The starting design is a 64-residue minibinder with two helices and long loops, modelled against an F-box domain-containing protein from Tulosesus angulatus. All structures and binding outcomes here are computed predictions, not measurements.

Target: MSGHESPNIYHLLDSNVPPKPLEIPIVESRILDLVHRISELRKLEGELERHRAILSPVRRIPREVLGHIFTFLQPFEYGEKVRTAEGRKELVGLSLVCKLWHDTTLYTHELWTGLKIKPRHTIETLQPVEAWFSHTGSLRRRLQYDGWHLDDFDAFYRPPPLI

Starting design: PRFRFIKRPGGPRRPLTGEELEEMEELYYYYLGYGYYDEELEEDDVSYEEFKEYYNNYLNANYF

The two are predicted to dock like this:
């Protein structure tokens, strides 16, 4: 009986005593079990959140109304009708809240109608600007330049390209 | 004043499809202003791998 008692690890939880060699596999097995159980709990938390979302009253807001709300949440700065870098980053962030908000943001064409750029390098392609303005539908588009190379060519407001 | 991306607890994570990866990268280009802005990456900007996590989170958020 002595020296060969059933190994357990309870004394290790309440002390700073190092584990004996035969205790190490027991501790490791317990750690793996706890990791697995935490993974299962995380799955249940996700399922709970998805079920709570079913009851959300936001689901009853018509998409056009939600889009209109977004135009107030993401206004253009001070009547310039173009987005700066911070406004651009905020608009992208709005599109990553959930699937409904993603679709609403991308299909609320007014949000995408103005863009301010500040290039410090030679402009290599218009493709990223064209992609941005692809979300505007038939709305009028505004592009404003503001960069150290373009500071020699006054930043100006002009009609969007037909691309 | 930086926009903070939303993290949600416990949602399932899976690899992005090719189409999802393309959309994620397009949105990241909008975020950075790649090719047309002198502000391609600021100290407080979200990295590519962080943005990919936020995009994956949005895909699994059926919130609403």

The binder's first helix sets Tyr30 among target Trp112, Ala131, Trp132 and His135, and the following loop brings Tyr36 and Tyr37 to target Ile117 and its neighbours. From the second helix, Phe51, Tyr55 and Tyr58 gather around target Leu96. The binder's tail runs past target Cys98 and Lys99, ending with Phe64 against target Val58 and Trp101. Each mutant is built on and compared with the baseline, the best design up to that point.

## Mutant 1: Glu26Lys and Tyr30Thr

In terms of binding the target, these first-helix edits are predicted to make the binder inferior to the baseline, and both are dropped. Thr30 keeps the backbone hydrogen bond to target Arg88 and still touches Trp132, but loses tyrosine's contact with target Trp112 and its hydrogen bonds to Ala131 and His135. The pose also shifts. Threonine is probably too short for this aromatic pocket, although the charge reversal at binder position 26, which only grazed target Ala131, may contribute.

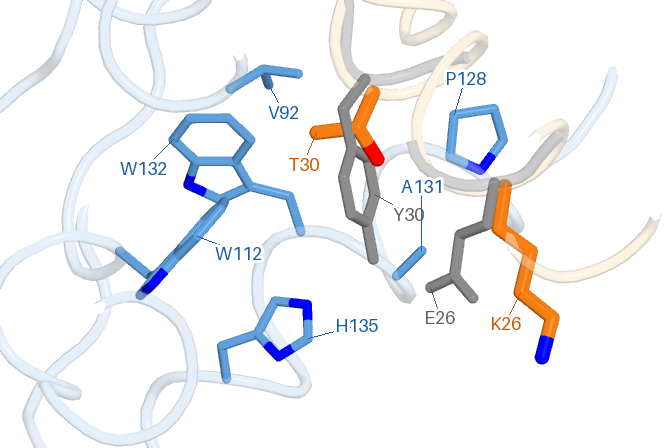
Tyr30Thr and Glu26Lys near target Trp112, Ala131, Trp132 and His135, with old side chains in gray, new ones in orange and target residues in blue. Here and below, any dashes link polar atoms that lie close in one sampled model; only those that persist from model to model count as bonds in the text.

## Mutant 2: Tyr36Ile and Ala61Gln

These loop edits push predicted binding essentially nowhere, so the baseline stands. Ile36 gives up tyrosine's hydrogen bond to the backbone of target Thr125 but finds nonpolar contact with Ile117, Pro128 and Val129, which may compensate. In the tail, Gln61 leaves target Cys98 yet still bonds to the backbone of Lys99.

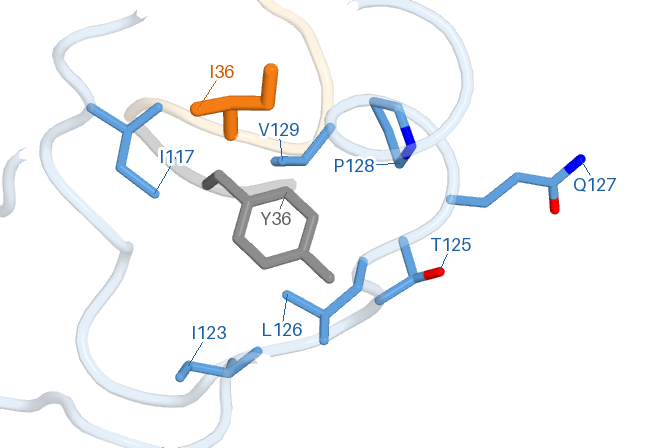
Tyr36Ile beside target Ile117, Thr125, Pro128 and Val129.

## Mutant 3: Pro12Glu and Glu39Asp

Owing to these loop edits, the modelled complex strengthens, and the mutant becomes the baseline. The old side chains only brush target Arg50 and Ala85, respectively, and neither replacement has a steady partner. Elsewhere, binder Tyr30 gains a hydrogen bond to the backbone of target Trp132, while binder Pro9 and Phe64 reach target Glu45 and Val97. The benefit may be indirect, since contacts at the edited positions do not explain it.

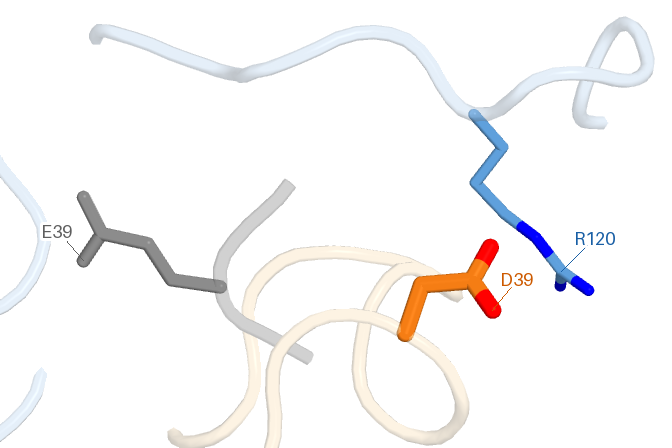
Glu39Asp near target Arg120, with the old binder overlaid on the new pose.

## Mutant 4: Tyr37Phe and Asn62Asp

Following these edits, the binder is expected to hold the target more tightly, and both are carried forward. In the current baseline, Tyr37 has no steady contact. Phe37 settles among target Arg88, Leu115, Ile117, Pro128 and Val129 and forms a backbone hydrogen bond with Lys118, so losing the hydroxyl may suit this largely nonpolar site. In the tail, Asp62 turns a hydrogen bond with target Lys99 into a salt bridge and keeps the backbone bond to Leu100. Either edit could account for the gain, which comes despite binder Tyr30 losing target His135.

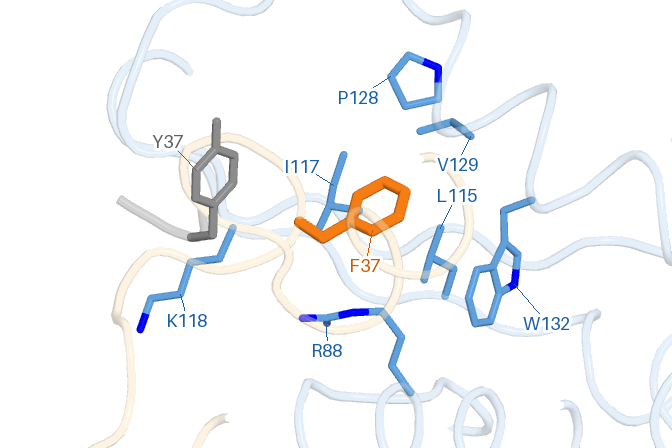
Tyr37Phe among target Arg88, Leu115, Ile117, Pro128 and Val129, with the old binder overlaid on the new pose.

## Mutant 5: Phe3Tyr and Ala61Leu

The binder with these edits roughly matches the baseline in predicted binding, and neither is kept. Near the N-terminus, Phe3 rests against target Lys89 and Glu90, whereas Tyr3 only skims Glu90. Leu61 reproduces alanine's contact with target Cys98 and backbone bond with Lys99. A main-chain bond needs no particular side chain, which may explain why leucine fits.

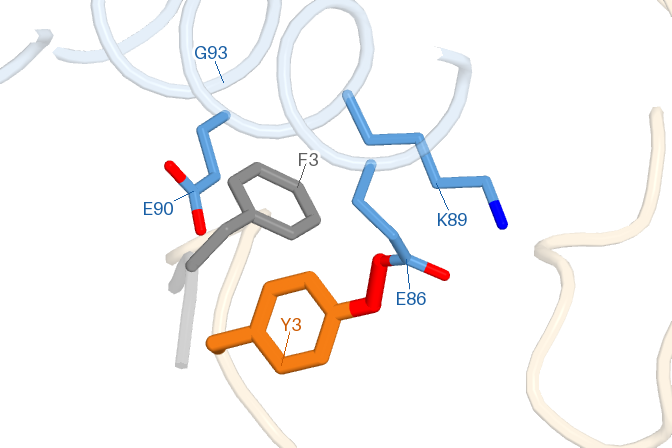
Phe3Tyr near target Glu86, Lys89, Glu90 and Gly93.

## Mutant 6: Tyr36Phe and Ala61Leu

This pair seems to do little to computed binding, leaving the baseline in place. Phe36 abandons the bond to target Thr125 and moves among Arg88, Leu115, Pro128, Val129 and Trp132. Meanwhile, binder Phe37 loses target Arg88, Leu115 and Pro128, suggesting that one ring merely displaces the other. Leu61 keeps its backbone bond and also reaches target Arg50.

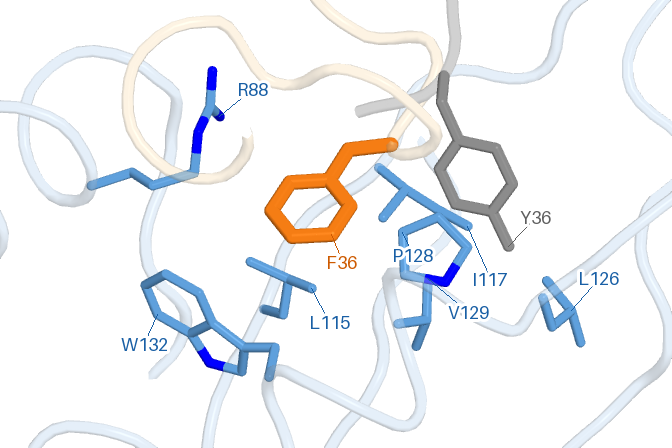
Tyr36Phe among target Arg88, Leu115, Pro128, Val129 and Trp132.

## Mutant 7: Pro1Arg and Phe64Val

These edits at the two termini presumably leave the binder inferior to the baseline in modelled binding, and they are discarded. Arg1, like proline, only grazes target Glu86 and Glu90. Phe64 spans target Ser56, Val58, Val97 and Trp101, but Val64 reaches only Val58, and binder Asp62 loses its backbone bond to target Leu100. A large ring probably helps pin the tail to this hydrophobic patch, though the edit is not tested alone.

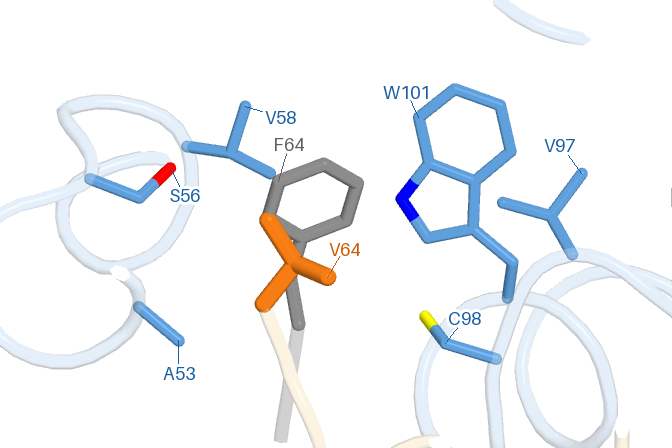
Phe64Val near target Ser56, Val58, Val97 and Trp101.

## Mutant 8: Arg2Leu and Leu59Ile

These edits push predicted binding downward and are not retained. Leu2 touches target Lys89 but cannot replace arginine's salt bridge to Glu86. In the second helix, Leu59 makes a backbone hydrogen bond to target Lys99 that Ile59 lacks, and binder Ala61 loses its bond to the same residue. Isoleucine branches close to the main chain and may disturb the path into the tail, but the lost charge pair is also a plausible cause.

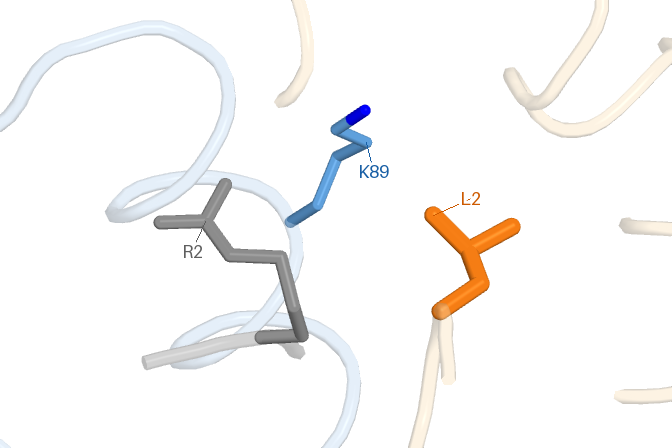
Arg2Leu near target Lys89, with the old binder overlaid on the new pose.

## Mutant 9: Gly10Tyr and Asp62Tyr

With these loop edits, the computed complex weakens sharply, and the baseline is unchanged. Tyr10 makes only glancing contact with target Arg42, Glu45 and Gly46. Tyr62 loses both the salt bridge to target Lys99 and the backbone bond to Leu100, and binder Ala61 also lets go of Lys99. A bulky neutral ring appears a poor substitute for a short acid here, although replacing the flexible glycine could add to the cost.

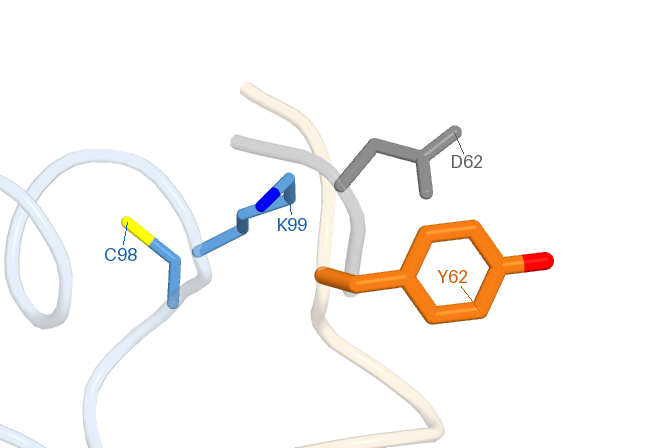
Asp62Tyr beside target Cys98 and Lys99, with the old binder overlaid on the new pose.

## Mutant 10: Pro9Gly and Phe37Trp

Following these edits, the binder is expected to bind about as tightly as the baseline, which stays. Binder position 9 remains at the fringe, near target Gly46. Trp37 keeps most of phenylalanine's contacts, exchanging target Val129 for Trp132, and binder Tyr30 regains its hydrogen bond to target His135. The site seems to accept a larger ring without rewarding it.

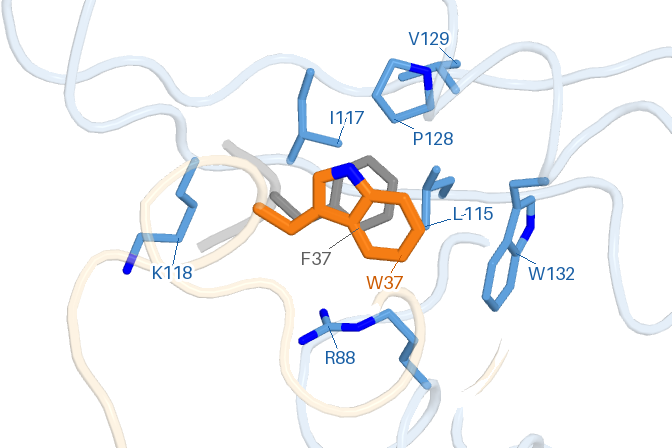
Phe37Trp among target Arg88, Leu115, Ile117, Pro128 and Trp132.

## Mutant 11: Phe51Trp and Leu59Tyr

The binder with these second-helix edits is predicted to underperform the baseline by a wide margin, and both are dropped. In the baseline, Phe51 lies against target Val92 and Leu96, and the Leu59 backbone bonds to target Lys99. The mutant cannot be placed reliably, so its contacts are unknown. Larger rings might crowd the interface or disturb the binder's own fold.

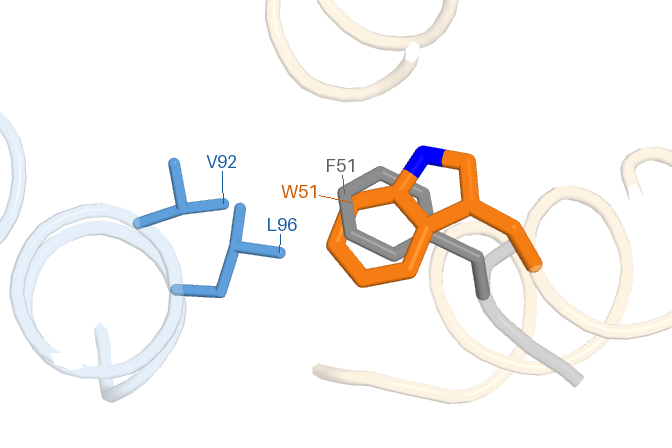
Phe51Trp near target Val92 and Leu96, with the mutant overlaid on the baseline's pose.

## Mutant 12: Leu32Tyr and Asp62Tyr

This pair seems to hurt modelled binding badly and is set aside. In the first helix, Tyr32 reaches target Lys89, where leucine only brushed Arg88. Tyr62 leans on target Lys99 but lacks the salt bridge and the backbone bond to Leu100. The tail loosens, with binder Tyr63 leaving target Leu100 and binder Phe64 leaving target Ser56 and Val58. As mutant 9 shares Asp62Tyr, that edit is the likelier cause.

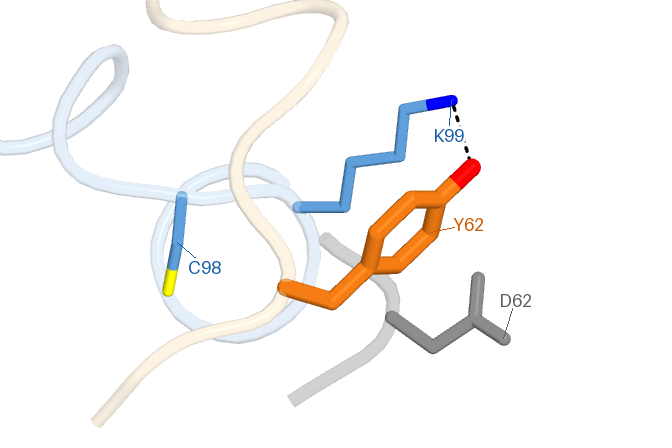
Asp62Tyr next to target Cys98 and Lys99.

## Mutant 13: Phe3Leu and Leu59Phe

For predicted binding, these edits make the binder far inferior to the baseline, and neither is kept. Leu3 loses phenylalanine's hold on target Lys89 and Glu90, while Phe59 loses the backbone bond to target Lys99. Further along, binder Asp62 and Tyr63 lose their links to target Leu100. Isoleucine, tyrosine and phenylalanine at binder position 59 all accompany losses, suggesting that leucine helps position the tail, though each comes with a second edit.

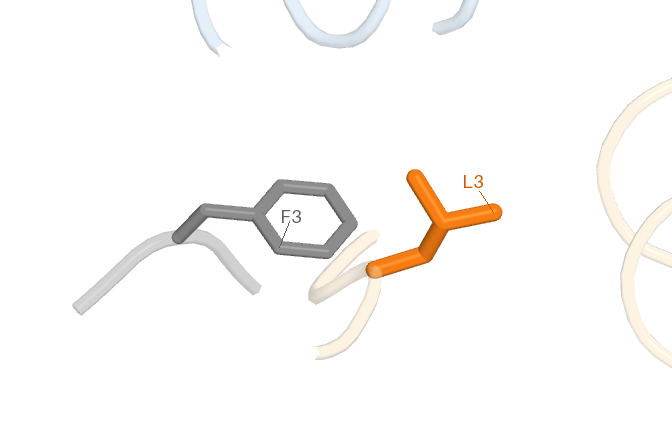
Phe3Leu, with the old binder overlaid on the new pose and no target residue close enough to be drawn.

## Mutant 14: Leu32Ala and Tyr36Val

These edits push predicted binding upward, and the mutant becomes the baseline. Ala32 gives up a marginal contact with target Arg88. Val36 loses the hydrogen bond to target Thr125, keeps Pro128 and adds Ile123. A compact nonpolar side chain may fit well beside binder Phe37. However, the similar isoleucine gave no gain on an earlier baseline, and trimming binder position 32 could matter as much.

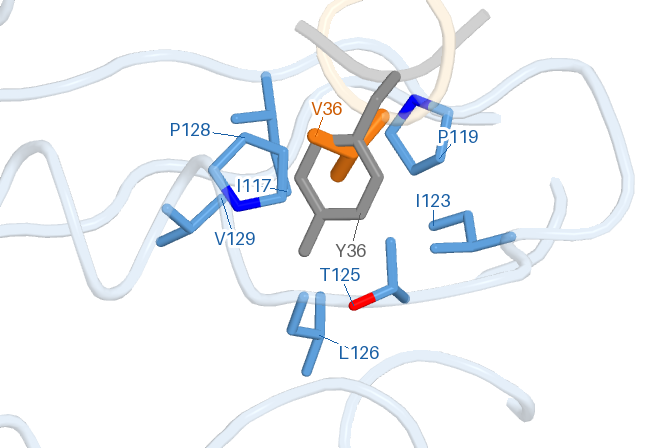
Tyr36Val near target Ile123, Thr125 and Pro128.

## Mutant 15: Glu40Trp and Ala61Met

Owing to these loop edits, the modelled complex weakens greatly, and both are discarded. In the baseline, Glu40 lies at the edge of target Arg120, and Ala61 meets target Cys98 and Lys99. No dependable pose emerges for the mutant. Since binder position 61 tolerated glutamine and leucine, suspicion falls more on placing a bulky ring near the target's arginine, but methionine cannot be excluded.

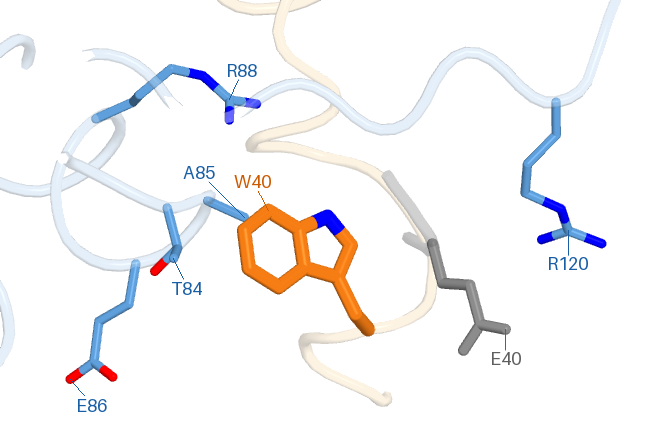
Glu40Trp near target Glu86, Arg88 and Arg120, with the mutant overlaid on the baseline's pose.

## Mutant 16: Tyr29Leu and Tyr55Gln

Following these edits, one in each helix, the binder is expected to bind far less tightly, so the baseline stands. Tyr29 rests on target Pro128 and Tyr55 on target Leu96, both nonpolar surfaces suited to a flat ring. The mutant's placement is too uncertain to show new contacts. Either tyrosine may support the interface or the fold.

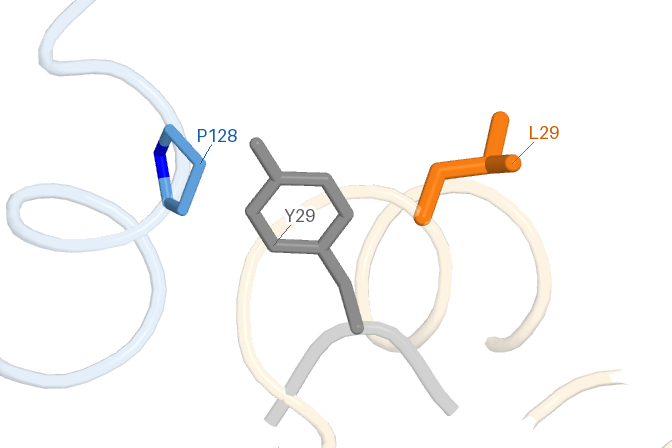
Tyr29Leu near target Pro128, with the mutant overlaid on the baseline's pose.

## The final design and what the target favors

The best design overall is mutant 14, which carries Pro12Glu, Leu32Ala, Tyr36Val, Tyr37Phe, Glu39Asp and Asn62Asp. Its interface is modelled with confidence, and its predicted binding is far better than that of the starting design.

Final design: PRFRFIKRPGGERRPLTGEELEEMEELYYYYAGYGVFDDELEEDDVSYEEFKEYYNNYLNADYF

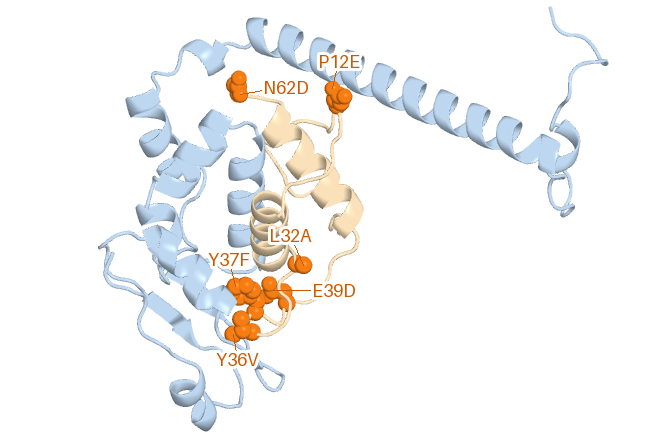
The final complex, with the target in pale blue, the binder in pale orange and side chains that differ from the start as orange spheres.

Because the edits come in pairs, individual preferences are inferred. The predictions favor a tyrosine at binder position 30, for the pocket around target Trp112 and Trp132, and phenylalanine or tryptophan at 37, against target Leu115 and Ile117. Binder position 36 accepts several hydrophobic side chains, with valine there and alanine at 32 faring best. They also favor retaining binder Tyr29 on target Pro128, and binder Phe51 and Tyr55 on target Leu96, where binder Tyr58 also rests.

Toward the binder's C-terminus, the predictions favor leucine at 59, a short acid at 62 to pair with target Lys99, and a large ring at 64 against target Val58 and Trp101, with the backbone bonds to target Lys99 and Leu100 intact. They disfavor shrinking the aromatic anchors, placing rings at binder positions 59 or 62, and possibly tryptophan at 40 or 51.